Student: The target is the minor tail protein: MRHILSFIGNPVGLTRPYRYQVVELESLGKVQLWSDWGGDRWDIGHSKEIPVDLSAESVADIMRDFITGVIDSDEYNALLPW

The starting nanobody is: QVQLQESGGGLVQAGGSLRLSCAGSGRTESILATAWFRQAPGKEREFVSSILRRSPVTVYRDSVKGRFTIARDNAANAVYLQMNSLKPEDTAVYYCAAHLKGEEEPYWGQGTQVTVSS

Co-folded model of the target and the binder:
């Protein structure tokens, strides 16, 4: 498991930010978004296979942009599953 | 419901540059993302770069980062791929494609040939 990035996000309709981190599971070829949901434990929010032509870092940036509201869900899905 | 037409391909020496254009017509307001793909003879089609229509987000294949730049001009309904520091392995037919909101299948252009000689 490799840590890629961490960030703070405040999903729409909530009154406080949550902590997020994005990790690569190298043996599985996956990138996972973890959230603390305001608690003491990390839970898996999103899990994506790394497309053949993309880096784990590119997938992580797209996940952060989605969680932080830079892109919406239609845009998120249009960037990854080509 | 959209038509895509590539242009700007050609023959160039290694280290050179080309700029591809993807001109869109039809229901271009429904486009979510436009992407460039390429296919060399005997190889599978591969992703090169993509750009969102409404957000400043771009994605690149790792092997082209720092050499290729994707850009858009929504008023002209066009997407561009600036290709610098070209290498012989960049030789391929380049296609633009668009995902439209509410549609599962992307629309594809006809392709433009890029040939990089050593």
């Amino acid at each position: 498991m490799r840590h890629i990035l961490s960030f703070i996000g405040n999903p729409v309709g909530l009154t406080r930010p949550y902590r997020y981190q994005v990790v690569e599971l190298e043996s599985l070829g996956k990138v996972q978004l973890w959230s603390d949901w305001g608690g003491d434990r990390w839970d898996i929010g999103h899990s994506k296979e790394i497309p053949v032509d993309l880096s784990a870092e590119s997938v992580a940036d797209i996940m952060r942009d989605f969680i932080t509201g830079v892109i919406d869900s239609d845009e998120y899905n249009a960037l990854l599953p080509w | 419901q959209v038509q895509l037409q590539e242009s700007g391909g050609g023959l160039v020496q290694a280290g050179g540059s080309l700029r591809l254009s993807c001109a869109g017509s039809g229901r271009t307001e429904s486009i979510l993302a436009t992407a460039w793909f390429r296919q060399a003879p005997g190889k599978e089609r591969e992703f090169v770069s993509s750009i969102l229509r409404r957000s400043p987000v771009t994605v690149y294949r790792d092997s082209v980062k720092g050499r290729f730049t994707i850009a858009r001009d929504n008023a002209a309904n066009a997407v561009y791929l600036q290709m610098n520091s070209l290498k012989p392995e960049d030789t391929a037919v380049y296609y633009c494609a668009a995902h439209l909101k509410g549609e599962e299948e992307p629309y594809w252009g006809q392709g433009t040939q890029v040939t990089v000689s050593s």

Tutor: Every structure and binding effect here is computed, not measured.

Student: With each chain numbered sequentially, the first trial makes R54H and H99L in the binder. Is affinity enhanced?

Tutor: No, predicted affinity is comparable, so the starting design remains our reference. Binder Arg54 only grazes target Glu75, and histidine there finds no lasting contact. Binder His99 rests on target Trp82, while leucine also reaches Ala78. Other packing shifts too, with no net benefit.

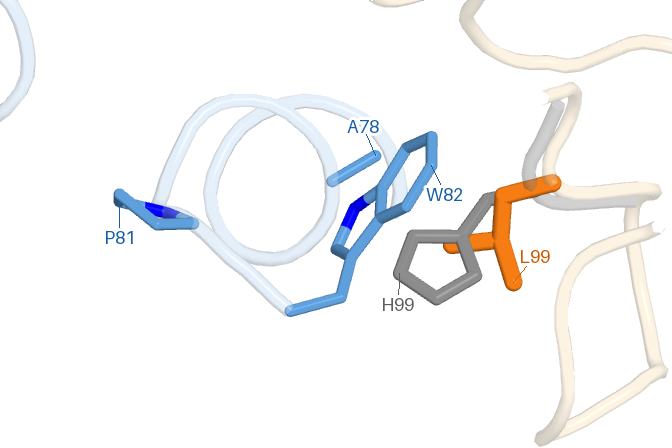
H99L near Ala78, Pro81 and Trp82, with the old side chain gray, the new one orange and target residues blue. In every panel, a dashed line is a polar contact in that particular model; the discussion ignores those that don't recur across predictions.

Student: With A33V and V57Y, would binding suffer?

Tutor: No, it is predicted to improve, and this becomes the reference. Binder Ala33 hardly reaches target Ala78 and Trp82, whereas valine packs against both and Leu79. Binder Val57 touches target Ile71; tyrosine adds Val70, Leu79 and a hydrogen bond to Asp65. The binder gains a Pro106 contact with target Trp82, but loses its Ser55 hydrogen bond to target Glu75 and its Val59 contact with target Leu54. Fuller hydrophobic packing probably helps, though this trial cannot separate the mutations.

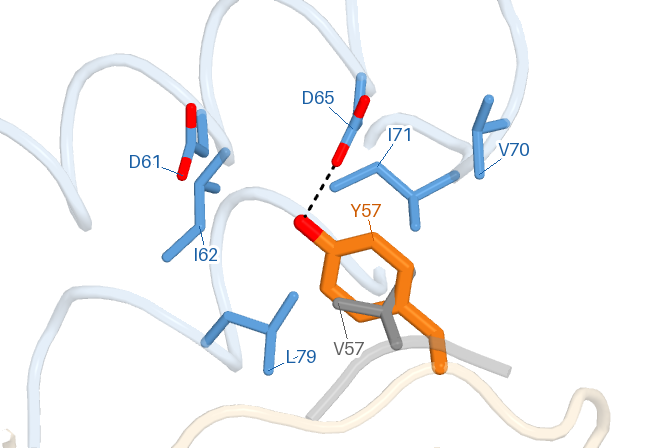
V57Y among target Asp61, Ile62, Asp65, Val70, Ile71 and Leu79.

Student: Is L32Y with S50T an improvement?

Tutor: No, it is a large predicted step backward. In the reference, binder Leu32 lies against target Asp74 and Ala78, and binder Ser50 brushes target Leu79. The variant cannot be placed reliably. Crowding is plausible, but either mutation could be responsible.

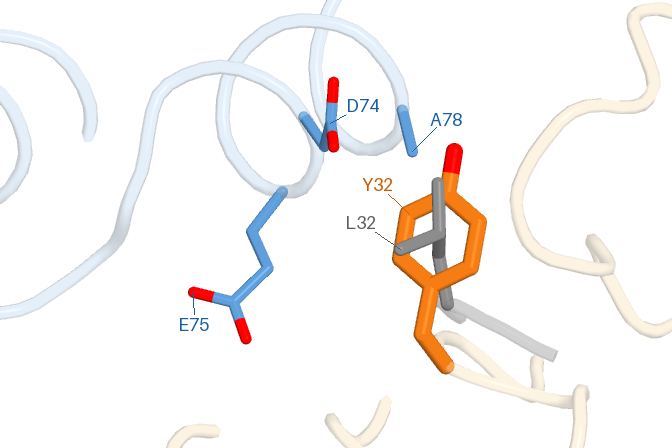
L32Y beside target Asp74, Glu75 and Ala78.

Student: Could Y57L weaken the interaction?

Tutor: Yes, the prediction is much weaker binding, with no dependable bound structure. Leucine is hydrophobic, but lacks the hydroxyl for target Asp65 and the broad ring that covers Val70, Ile71 and Leu79. Hydrophobicity alone seems insufficient here.

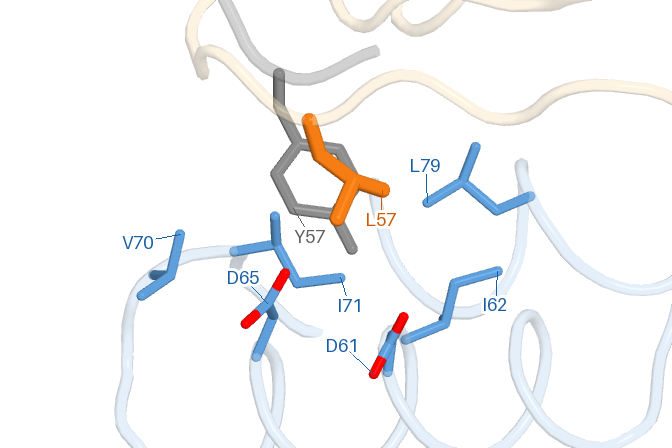
Y57L near target Asp65, Val70, Ile71 and Leu79.

Student: Does combining L52R and Y57R enhance affinity?

Tutor: No, predicted affinity is greatly diminished, and the new contacts are uncertain. Binder Leu52 normally sits against target Ile71, Glu75 and Leu79. Arginines might seem suited to the target's Asp65 and Glu75, but they probably bring charge onto the hydrophobic patch that both original residues cover.

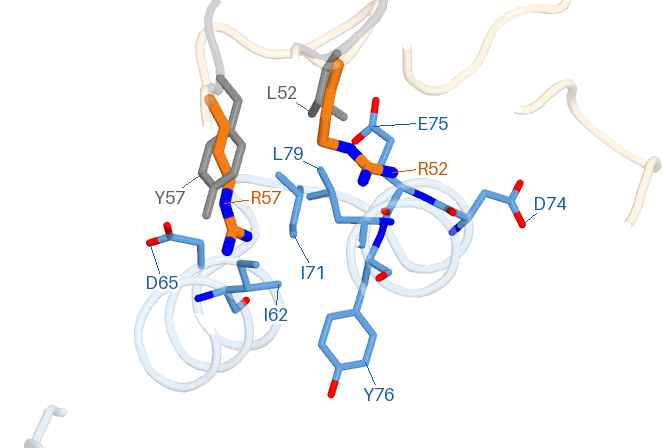
Y57R and L52R laid onto the earlier design's pose, near target Asp65, Ile71, Glu75 and Leu79.

Student: If Y57W were made, would binding suffer?

Tutor: Yes, predicted binding suffers badly, and no convincing arrangement emerges. Tryptophan is still aromatic, but may be too bulky against target Ile71 and Leu79, and unable to reproduce tyrosine's hydrogen bond to Asp65.

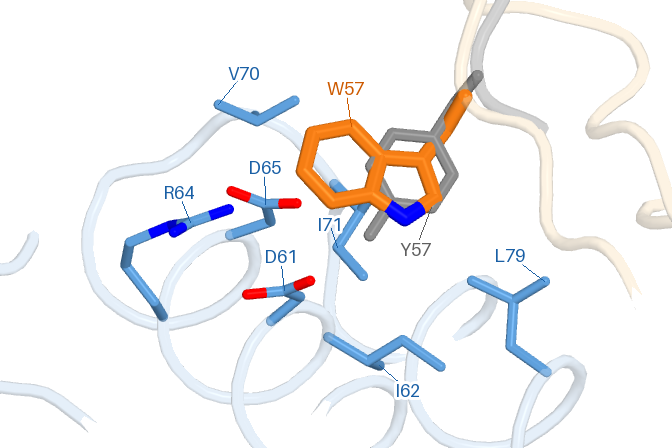
Y57W overlaid on the earlier design's pose, near target Asp65, Val70, Ile71 and Leu79.

Student: Is A97P an improvement over the reference?

Tutor: No, it is predicted to be on par, so it is not kept. Alanine and proline both meet target Trp82, and either small nonpolar residue apparently serves.

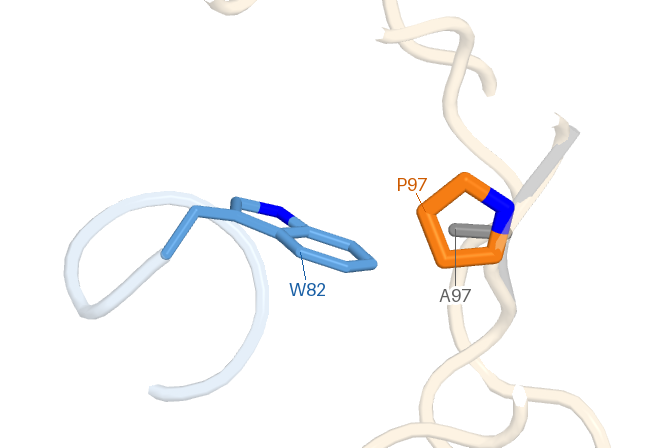
A97P beside target Trp82.

Student: Could L52E weaken the interaction?

Tutor: Yes, it is expected to weaken it severely. The variant has no trustworthy placement, but glutamate would put negative charge where leucine meets the target's nonpolar Ile71 and Leu79 and acidic Glu75. Burial and repulsion could both be costly.

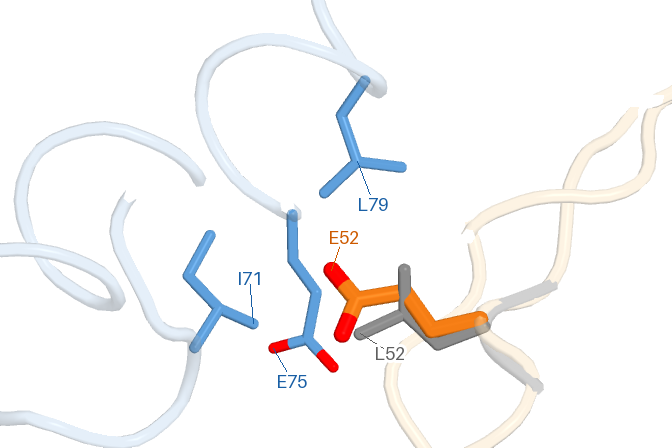
L52E superimposed on the earlier design's pose, near target Ile71, Glu75 and Leu79.

Student: Does L52G with H99Y show enhanced affinity?

Tutor: No, computed affinity falls sharply, leaving the binding geometry unresolved. Glycine removes the side chain covering target Ile71 and Leu79, while tyrosine may crowd target Trp82 where histidine fits. Their shares of the loss are unknown.

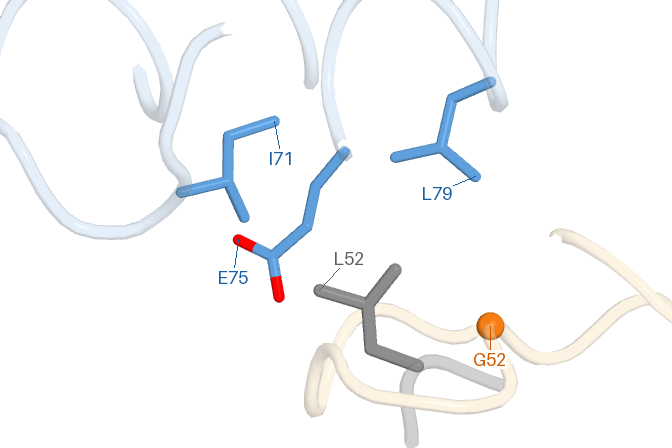
L52G near target Ile71, Glu75 and Leu79.

Student: Would binding suffer with S55V?

Tutor: No, modelled binding improves, making this the reference. Binder Ser55 has no stable contact by now, and valine only skims target Val70. However, neighboring binder Arg54 gains a hydrogen bond to the target's Val70 backbone and a salt bridge to its Glu75. The benefit may be indirect, with valine settling the loop so that arginine can engage.

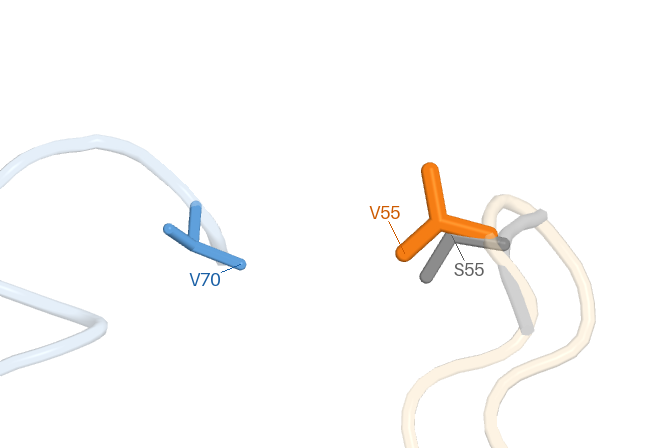
S55V beside target Val70.

Student: Is V55I with Y57D an improvement?

Tutor: No, it is a predicted step backward. Isoleucine packs more fully on target Val70, and binder Asp62 reaches target Ser55. But aspartate at 57 gives up tyrosine's packing and hydrogen bond, and sets a like charge beside target Asp65. Binder Arg54 also loses a salt bridge to target Asp72. Those losses probably outweigh the gains.

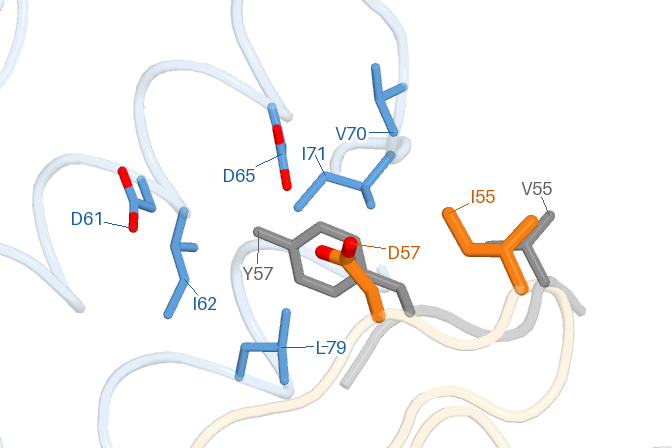
Y57D and V55I near target Asp65, Val70, Ile71 and Leu79.

Student: Could V33A weaken the interaction?

Tutor: Unlikely; predicted binding stays similar, and the reference keeps valine. Alanine largely withdraws from target Ala78 and Trp82, and binder Arg54 loses its bridge to target Asp72. That this reversal is tolerated suggests V57Y supplies most of the earlier paired gain.

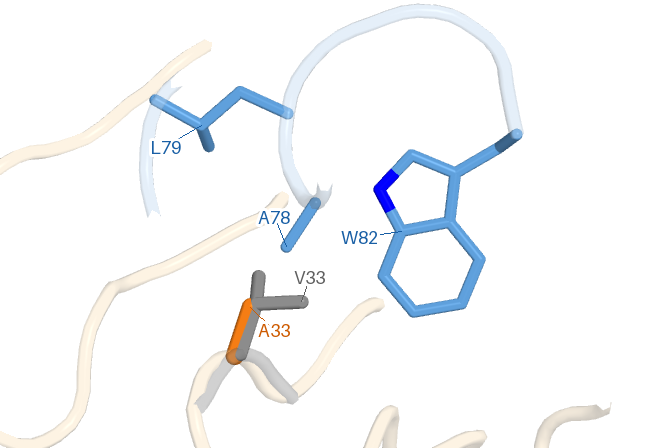
V33A near target Ala78, Leu79 and Trp82.

Student: Does L52M enhance affinity?

Tutor: No, predicted affinity is diminished. Methionine touches target Ile71, Glu75 and Leu79 just as leucine does, so the contacts don't explain it. Perhaps its flexible, unbranched chain costs more to hold still.

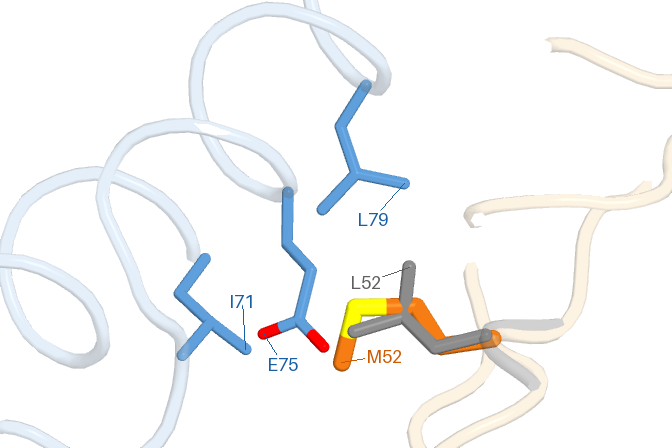
L52M beside target Ile71, Glu75 and Leu79.

Student: If H99K were made, would binding suffer?

Tutor: No, it is computed to improve, and this becomes the reference. Lysine keeps histidine's contact with target Trp82, adds packing on Ala78 and hydrogen-bonds to the backbones of Ala78 and Pro81. Binder Phe47 also reaches target Trp82. Lysine's long chain probably delivers its amino group to exposed carbonyls where the target's helix ends.

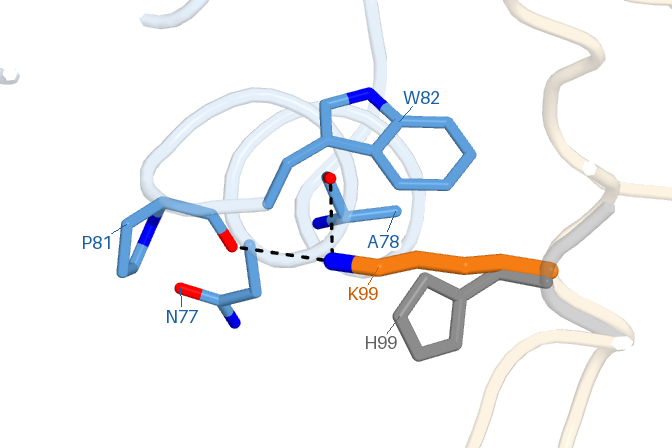
H99K among target Asn77, Ala78, Pro81 and Trp82.

Student: Is E104Y an improvement?

Tutor: No, predicted binding is on par, so the reference stands. Neither side chain holds a contact with the target. Binder Lys101 loses its salt bridge to target Asp74, at little apparent cost.

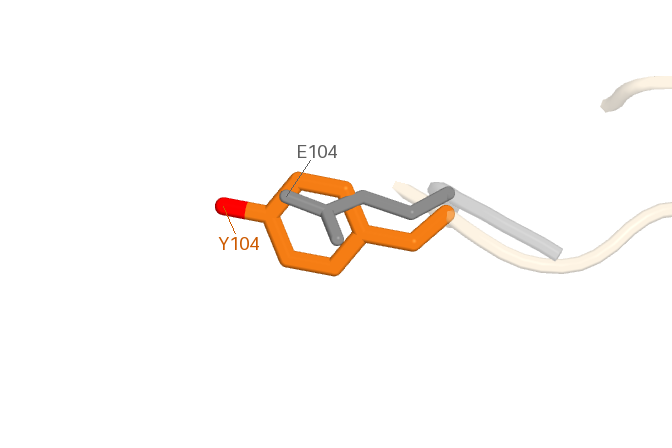
E104Y, with no target residue close enough to draw.

Student: Could K101R weaken the interaction?

Tutor: Unlikely; it is expected to stay similar, and lysine is retained. Both residues form a salt bridge with target Asp74, so either positive group seems adequate.

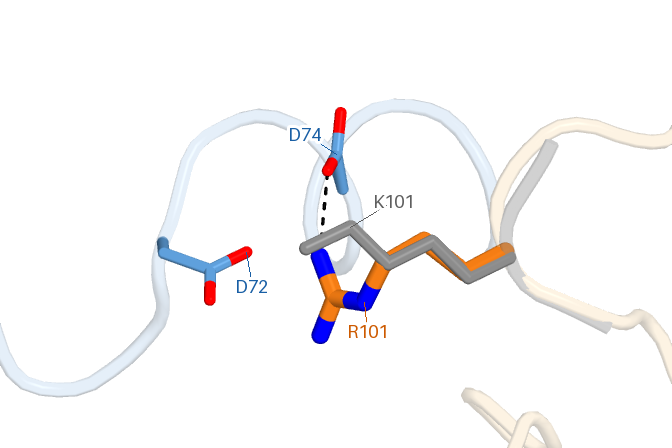
K101R near target Asp72 and Asp74.

Student: Does L52V together with K101R enhance affinity?

Tutor: No, predicted affinity is comparable, and neither mutation is kept. Valine holds target Glu75 and Leu79 but loses Ile71, while arginine preserves the bridge to Asp74. The binder's Leu32 and Val33 gain packing on that helix, perhaps compensating, though its Arg54 loses the hydrogen bond to target Val70.

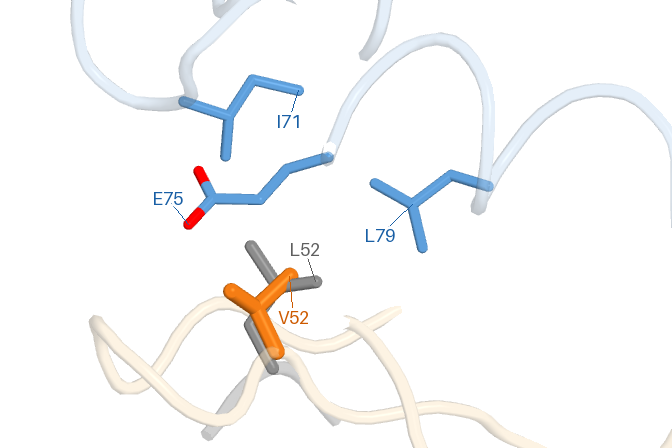
L52V beside target Ile71, Glu75 and Leu79.

Student: Which design is best overall?

Tutor: The one carrying A33V, S55V, V57Y and H99K, with a confidently modelled interface and far better predicted binding than the start: QVQLQESGGGLVQAGGSLRLSCAGSGRTESILVTAWFRQAPGKEREFVSSILRRVPYTVYRDSVKGRFTIARDNAANAVYLQMNSLKPEDTAVYYCAAKLKGEEEPYWGQGTQVTVSS

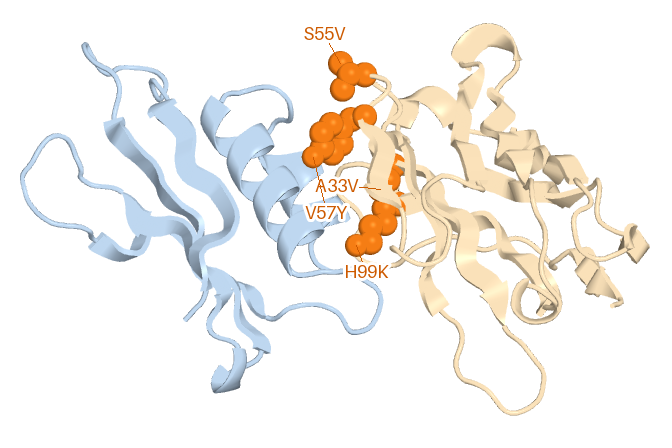
The final complex, with the target pale blue, the binder pale orange and side chains that differ from the start as orange spheres.

Student: What does this target want from a binder?

Tutor: The predictions favor closely fitted cover for the target's hydrophobic Val70, Ile71 and Leu79. In the binder's CDR2 loop, that means tyrosine at 57, which also hydrogen-bonds to target Asp65, and a branched nonpolar residue at 52, leucine or possibly valine. Valine at 55 appears to help binder Arg54 engage target Val70 and Glu75.

Around target Trp82, they favor binder Lys99 bonding to the nearby backbone, amid nonpolar residues at binder positions 33, 35, 37, 47, 97 and 106. Positions 33 and 97 tolerate small nonpolar swaps. Binder Arg61 pairs with target Asp53, though no trial probes it, and lysine or arginine at binder 101 pairs with target Asp74.

In the binder, the predictions argue against leucine or tryptophan at 57 and glutamate or methionine at 52. Charge at 57, arginine or glycine at 52, and L32Y with S50T also look unfavorable, although that evidence comes only from paired mutations.